The binder covered a patch of a FeoA-like domain, a small protein fold associated with ferrous iron transport, from Bacteria candidate phyla. This surface joined a helix to a loop and a neighboring strand, mixing greasy side chains with charged ones. The binder was a nanobody, numbered here sequentially along its chain rather than by an antibody scheme. Nothing was tested at the bench: all structures and effects on binding were predictions.

Target sequence: MMDVTPLASLMPGQAGVIAELHGDDSLRVRLMEMGLIRGETVHVLKYAPLGDPVELDIAGYHLSIRKGDAQRILVSPTGQPTR

Starting nanobody: EVQLQASGGGLVQAGGSLRLSCAASGRTSSIIIMAWFRQAPGKEREFVTAIVLRTGRASYTDSVKGRFTISRDNAKNTVYLEMNSLKPEDTAVYYCATIPGNPEGARVVLGEEYYWGQGTQVTVSS

At the outset, the nanobody's CDR3 loop ran along the target's strand at His62 and Ser64 and reached its helix at Arg30 to Met34. CDR1 and CDR2 gathered around the target's Ala59 to Tyr61. Each mutant was compared with the running best, initially this design, and every swap was in the nanobody.

The first mutant changed Ala106 to Val and Tyr114 to Gly, both in CDR3, and the predicted effect was negative. Ala106 had only grazed the target's His62, whereas Tyr114 had lain against its Glu33 and hydrogen-bonded to it. Glycine has no side chain to do either, a plausible cost, though the mutant could not be placed reliably on the target.

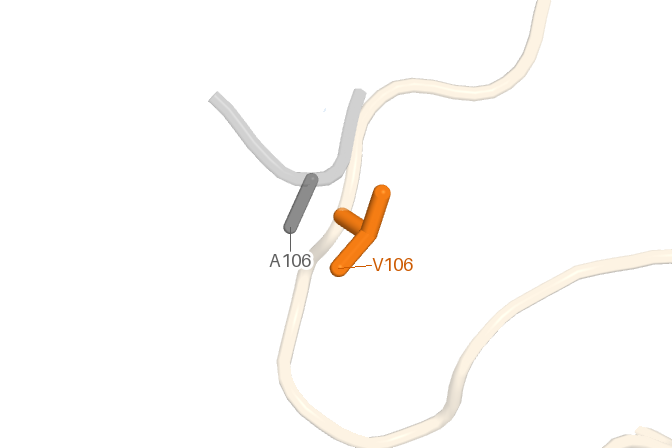
Ala106 to Val, with no target residue near enough to draw; close-ups show old side chains in gray, new ones in orange and target residues in blue. These views use one predicted model apiece and draw its polar contacts as dashes; the discussion ignores those that don't recur across predictions.

Ile32 to Val in CDR1, with Pro100 to Arg and Ala106 to Gly in CDR3, was computed to be unfavorable. Ile32 had rested on the target's Tyr61, while Pro100 had no lasting contact. The new pose was uncertain, but losing a proline and gaining a glycine may have loosened CDR3.

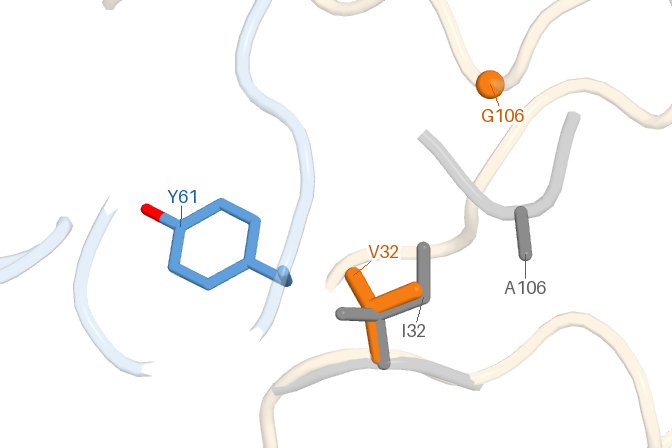
Ile32 to Val and Ala106 to Gly, overlaid on the earlier pose, with target Tyr61.

For Val52 to Ser in CDR2 plus Tyr114 to Trp, the predicted effect was negative. No dependable pose emerged. Serine offers less greasy surface than valine had presented to the target's Tyr61, and tryptophan lacks tyrosine's hydroxyl for Glu33, so either could have been responsible.

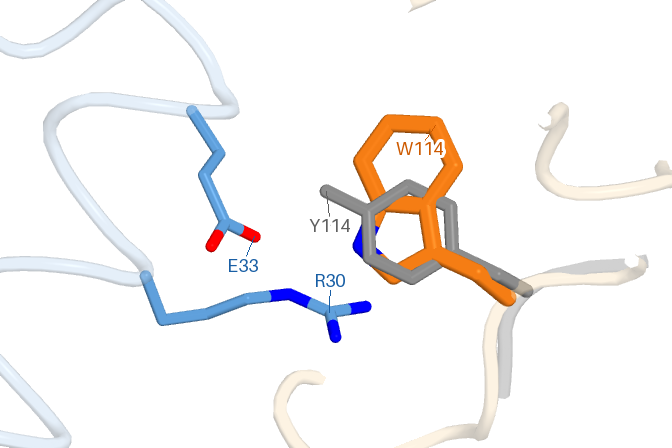
Tyr114 to Trp, overlaid on the earlier pose, with target Arg30 and Glu33.

Pairing Ser59 to Leu in CDR2 with Ile99 to Asn in CDR3 was computed to be unfavorable. Ser59 had skimmed the target's Met32 and Glu33, and Ile99 had leaned on its Met34. Polar asparagine seemed a poor partner for methionine, although the mutant's placement was too doubtful to check this.

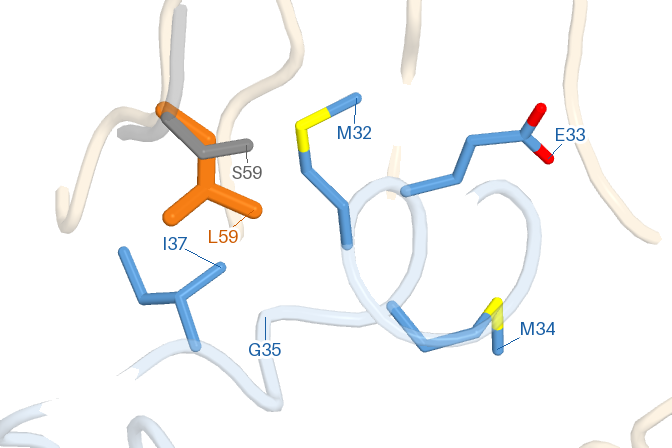
Ser59 to Leu, overlaid on the earlier pose, with target Met32 to Gly35 and Ile37.

Val52 to Ile, combined with Gly105 to Lys and Val109 to Glu in CDR3, had a large positive predicted effect. Isoleucine kept valine's contact with the target's Tyr61 and also reached Ala59, suggesting a better-filled hydrophobic space. Lys105 and Glu109 touched the target only lightly. Elsewhere, the nanobody's Ser59 settled against Met32, and its Leu110 gained contact with Met34 and a backbone hydrogen bond to Arg30. No swap could be credited alone, and all three entered the running best.

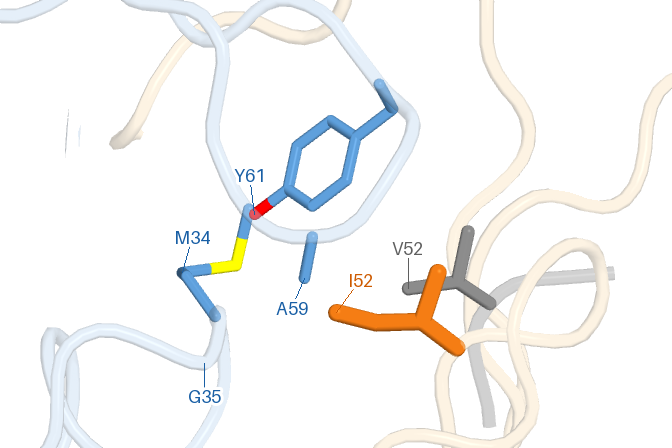
Val52 to Ile, with target Met34, Gly35, Ala59 and Tyr61.

Next came Thr55 to Ser in CDR2 and Ala106 to Gly, together computed to be favorable. Serine preserved threonine's hydrogen bond to the backbone of the target's Ala59. However, position 106 gave up a backbone bond it had by then formed with His62, and the nanobody's Arg54 lost its bond to Gly60. The contacts did not explain the gain. Both swaps were carried forward.

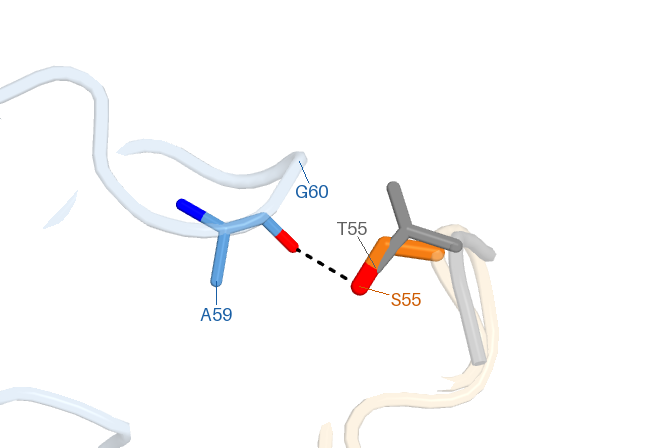
Thr55 to Ser, with target Ala59 and Gly60.

With Gly111 to Glu and Tyr114 to Leu in CDR3, the predicted effect was strongly negative. Position 111 stayed at the fringe of the target's Arg30. Leucine, however, lost both the hydrogen bond and the packing that tyrosine had with Glu33, the likelier source of the damage.

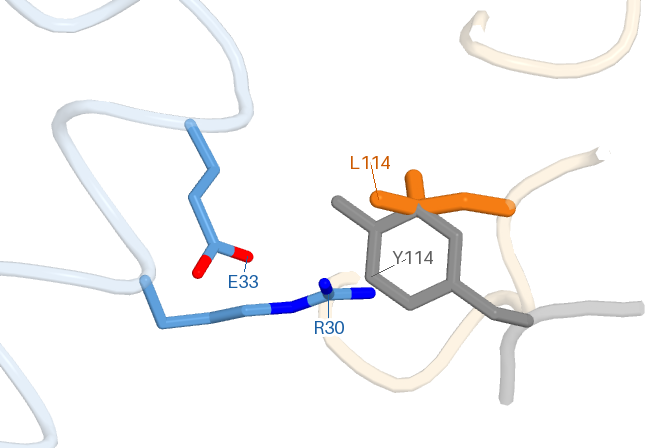
Tyr114 to Leu, with target Arg30 and Glu33.

A mutant carrying Ile32 to Arg, Leu110 to Met in CDR3 and Tyr114 to Val was computed to be highly unfavorable. Leu110 had nestled among the target's Arg30, Leu31, Met34, Ile65 and Asp69. The swaps altered that fit, put a charge beside Tyr61 and removed the hydroxyl facing Glu33. With no trustworthy pose, their costs could not be separated.

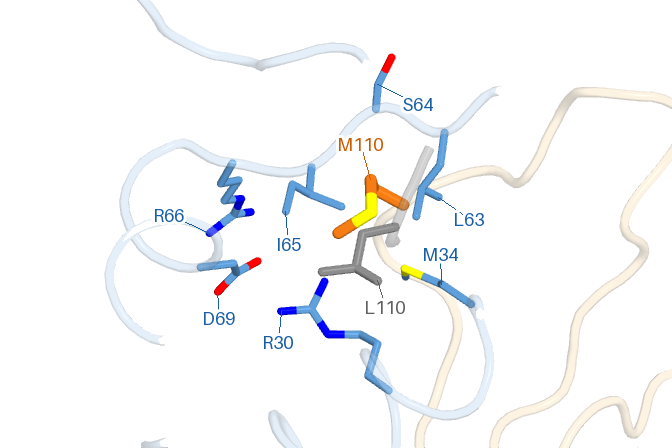
Leu110 to Met, with target residues including Arg30, Met34, Ile65 and Asp69.

The predicted effect of Ile32 to Tyr with Ser55 to Met was negative. Tyr32 still met the target's Tyr61, but methionine lay against Ala59 without serine's hydrogen bond. That loss may have contributed, even though the nanobody's Arg54 regained its bond to Gly60.

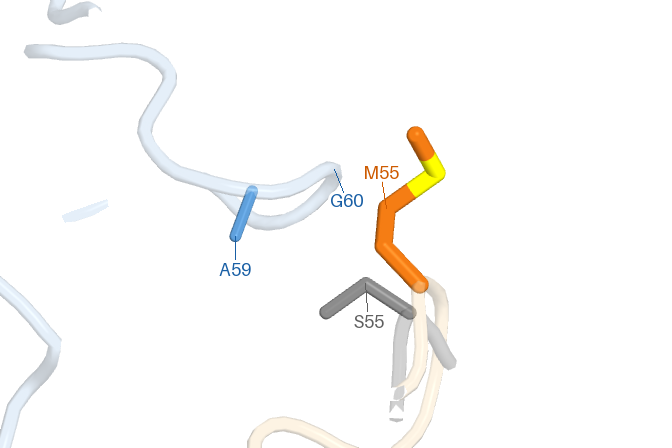
Ser55 to Met, with target Ala59 and Gly60.

Ser59 to Val, alongside Arg107 to Tyr in CDR3, was computed to be roughly neutral. Valine stayed against the target's Met32 and Ile37 but dropped serine's bond to the Met32 backbone. Tyrosine covered Glu55 and His62, as arginine had, and added Ser64. Small gains and losses may have canceled, and neither swap was kept.

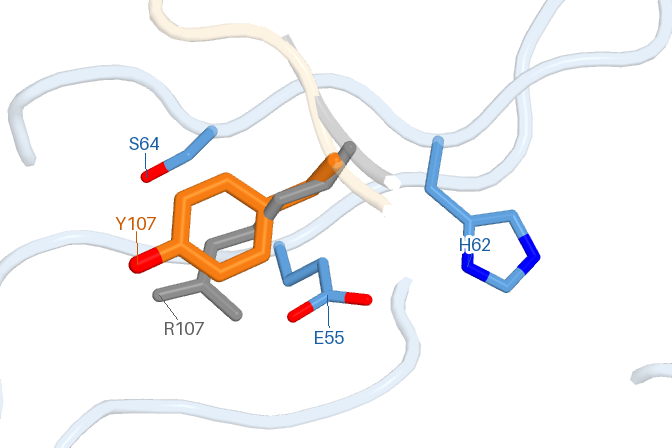
Arg107 to Tyr, with target Glu55, His62 and Ser64.

Arg54 to Pro in CDR2, Ser55 to Tyr and Arg107 to Gly likewise produced little predicted change. Glycine surrendered arginine's packing, and tyrosine lost the bond to the target's Ala59. In possible compensation, Pro54 and Tyr55 pressed against Gly60, and the nanobody's Ile52 reached Met34 and Gly35. The running best stood.

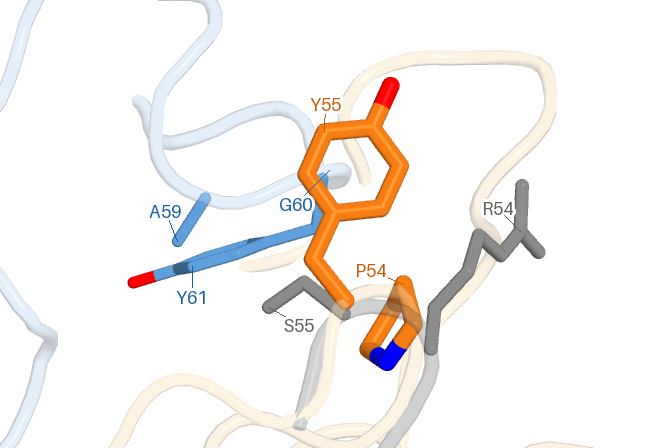
Ser55 to Tyr and Arg54 to Pro, with target Ala59, Gly60 and Tyr61.

Combining Ser59 to Arg with Leu110 to Trp gave a large negative predicted effect. Yet both residues gained contacts: arginine bonded to the backbone of the target's Glu33 as well as Met32, and tryptophan reached Leu27 and Leu63 and bonded to Asp69. Their bulk may have strained the fit, a reminder that added contacts need not improve a design.

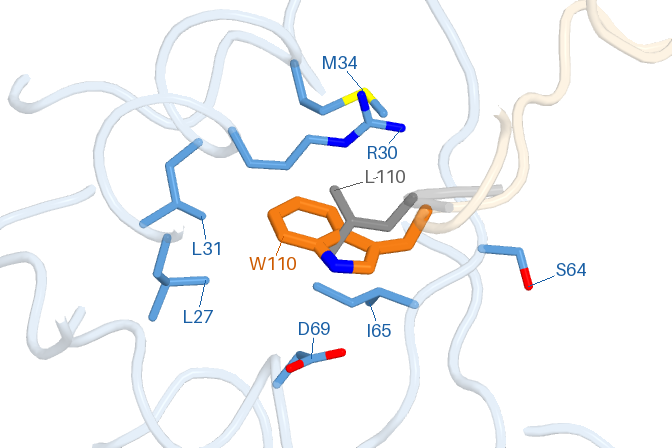
Leu110 to Trp, with target residues including Leu27, Leu31, Ile65 and Asp69.

Arg57 to Trp in CDR2 and Val108 to Ser in CDR3 were together computed to be very unfavorable. Arg57 had formed a salt bridge with the target's Glu40, and Val108 had sat against Tyr61 and Leu63 while pairing its backbone with His62 and Ser64. The pose became uncertain, perhaps because both the charge and the greasy anchor were gone.

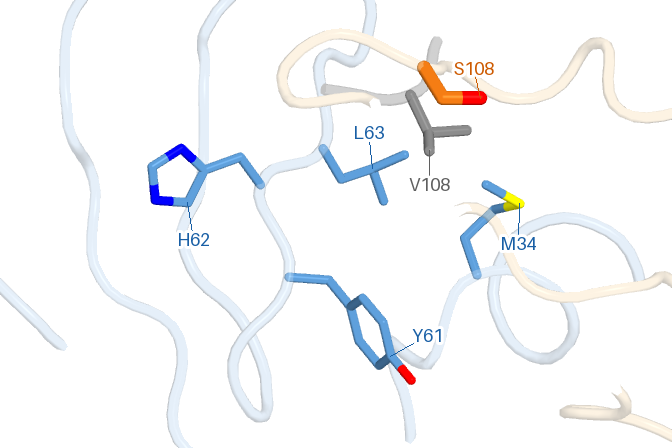
Val108 to Ser, with target Met34, Tyr61, His62 and Leu63.

For Leu110 to Pro with Glu112 to Gly in CDR3, the predicted effect was sharply negative. Both original residues had bonded through their backbones to the target's Arg30, and Leu110 also to Ser64. Proline lacks a backbone amide hydrogen and could have disrupted this network, though no reliable pose was available to show it.

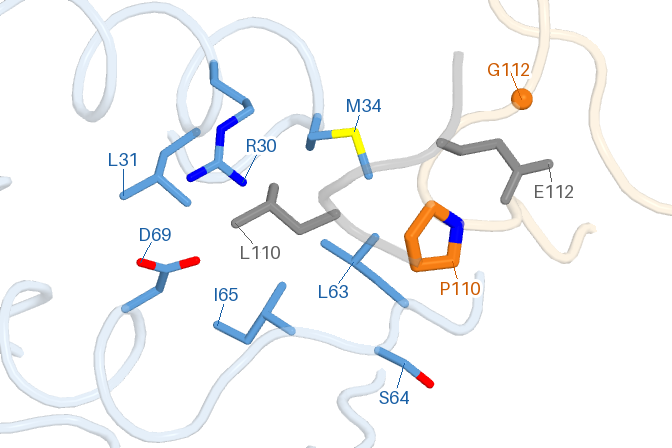
Leu110 to Pro and Glu112 to Gly, with target residues including Arg30, Leu31 and Ser64.

Pro103 to Gly in CDR3 with Arg107 to His was computed to be favorable. Position 103 had no lasting target contact before or after. Histidine retained arginine's packing against the target's Glu55 and His62 and added a hydrogen bond to Ser64, while the nanobody's Lys105 closed on His62 and its Val108 on Met34. The compact polar ring may have suited the strand, or glycine may have let the loop settle. Both swaps joined the running best.

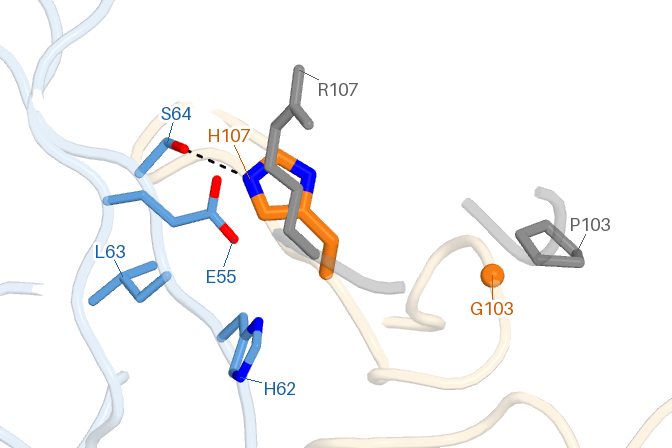
Arg107 to His and Pro103 to Gly, with target Glu55, His62, Leu63 and Ser64.

When Ser55 to Tyr was paired with Gly106 to Gln, the predicted effect was negative. Tyrosine again exchanged the bond to the target's Ala59 for contact with Gly60. Gln106 gained a backbone bond to His62, but the nanobody's Lys105 lost its packing there. Since Tyr55 had appeared in a neutral mutant, its cost, if any, seemed to depend on its neighbors.

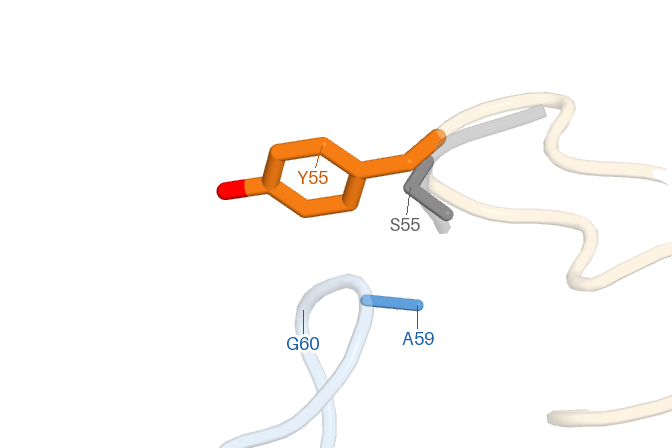
Ser55 to Tyr, with target Ala59 and Gly60.

Ser55 to Thr plus Leu110 to Lys was computed to be strongly unfavorable, and the mutant could not be positioned with confidence. Threonine had previously bonded to the target's Ala59 just as serine did. Suspicion therefore fell on lysine, which would bring a charge into leucine's largely greasy pocket.

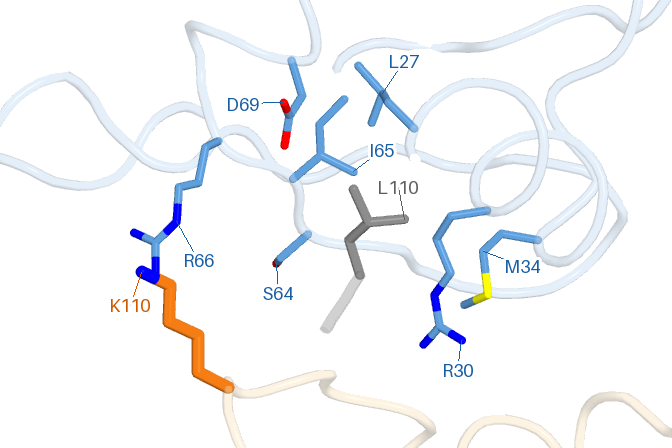
Leu110 to Lys, overlaid on the earlier pose, with target residues including Arg30, Met34 and Ile65.

Ile32 to Val, Arg54 to Lys and Gly111 to Asp had a nearly neutral predicted effect. Valine maintained the contact with the target's Tyr61, while positions 54 and 111 remained peripheral, near Gly60 and Arg30 respectively. These sites appeared to tolerate such changes, but none was adopted.

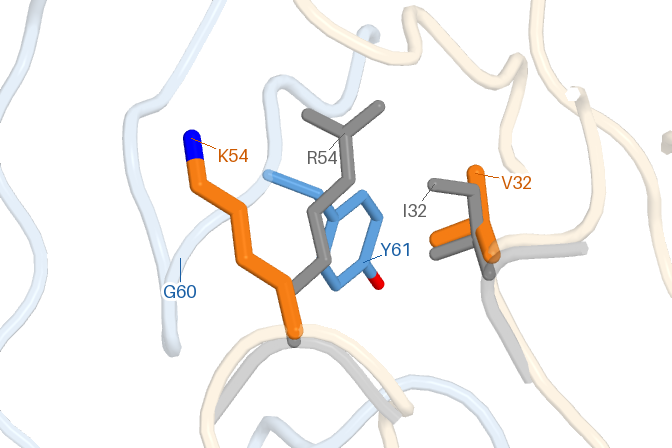
Ile32 to Val and Arg54 to Lys, with target Gly60 and Tyr61.

The CDR2 swaps Ala50 to Arg, Arg57 to Asn and Ser59 to Leu were computed to be unfavorable. Arg50 kept alanine's contact with the target's Glu33 and added bonds to the Met32 and Glu33 backbones. But Asn57 reduced the Glu40 salt bridge to a hydrogen bond, and Leu59 lost serine's bond to Met32 and its contact with Ile37. The framework's Phe37 and Phe47 also lost packing against the helix, possibly through crowding.

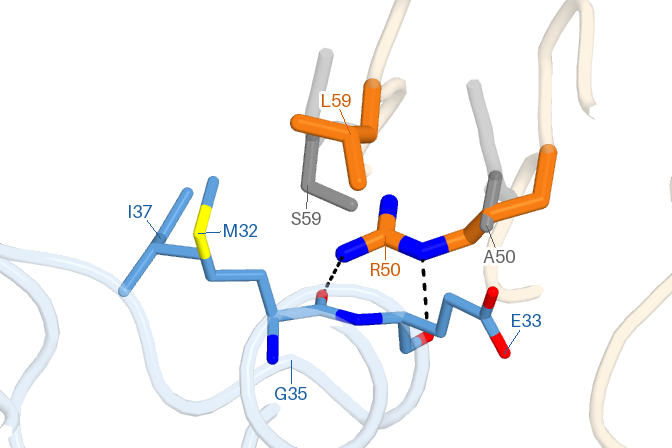
Ser59 to Leu and Ala50 to Arg, with target Met32, Glu33, Gly35 and Ile37.

The overall best design thus carried Ile52, Ser55, Gly103, Lys105, Gly106, His107 and Glu109. It was computed to be far more favorable than the start, with a confidently modelled interface.

Final nanobody: EVQLQASGGGLVQAGGSLRLSCAASGRTSSIIIMAWFRQAPGKEREFVTAIILRSGRASYTDSVKGRFTISRDNAKNTVYLEMNSLKPEDTAVYYCATIPGNGEKGHVELGEEYYWGQGTQVTVSS

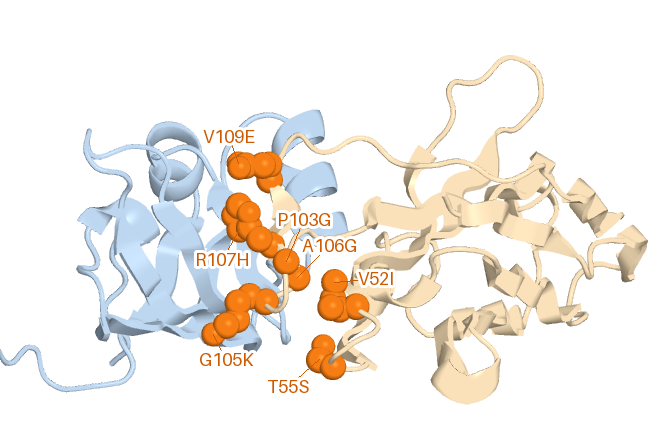
The final complex, with the target pale blue, the binder pale orange and side chains that differ from the start as orange spheres.

For this target, the predictions favored a CDR3 paired backbone to backbone with the strand at His62 and Ser64. They favored valine at binder position 108 against the target's Tyr61 and Leu63, leucine at 110 in the pocket by Leu31, Met34 and Ile65, and tyrosine at 114 bonded to Glu33. Every mutant replacing one of these fared worse, although always in company with other swaps.

Around that core, they favored aliphatic side chains at binder positions 32 and 52 against the target's Tyr61 and at 99 against Met34, arginine at 57 opposite Glu40, and histidine at 107 by Ser64. Small hydroxyl side chains at 55 and 59 suited the target's exposed backbone, though neither was indispensable. The predictions argued against bulk at 59, against charge, proline or a large ring at 110, and against giving up the tyrosine at 114.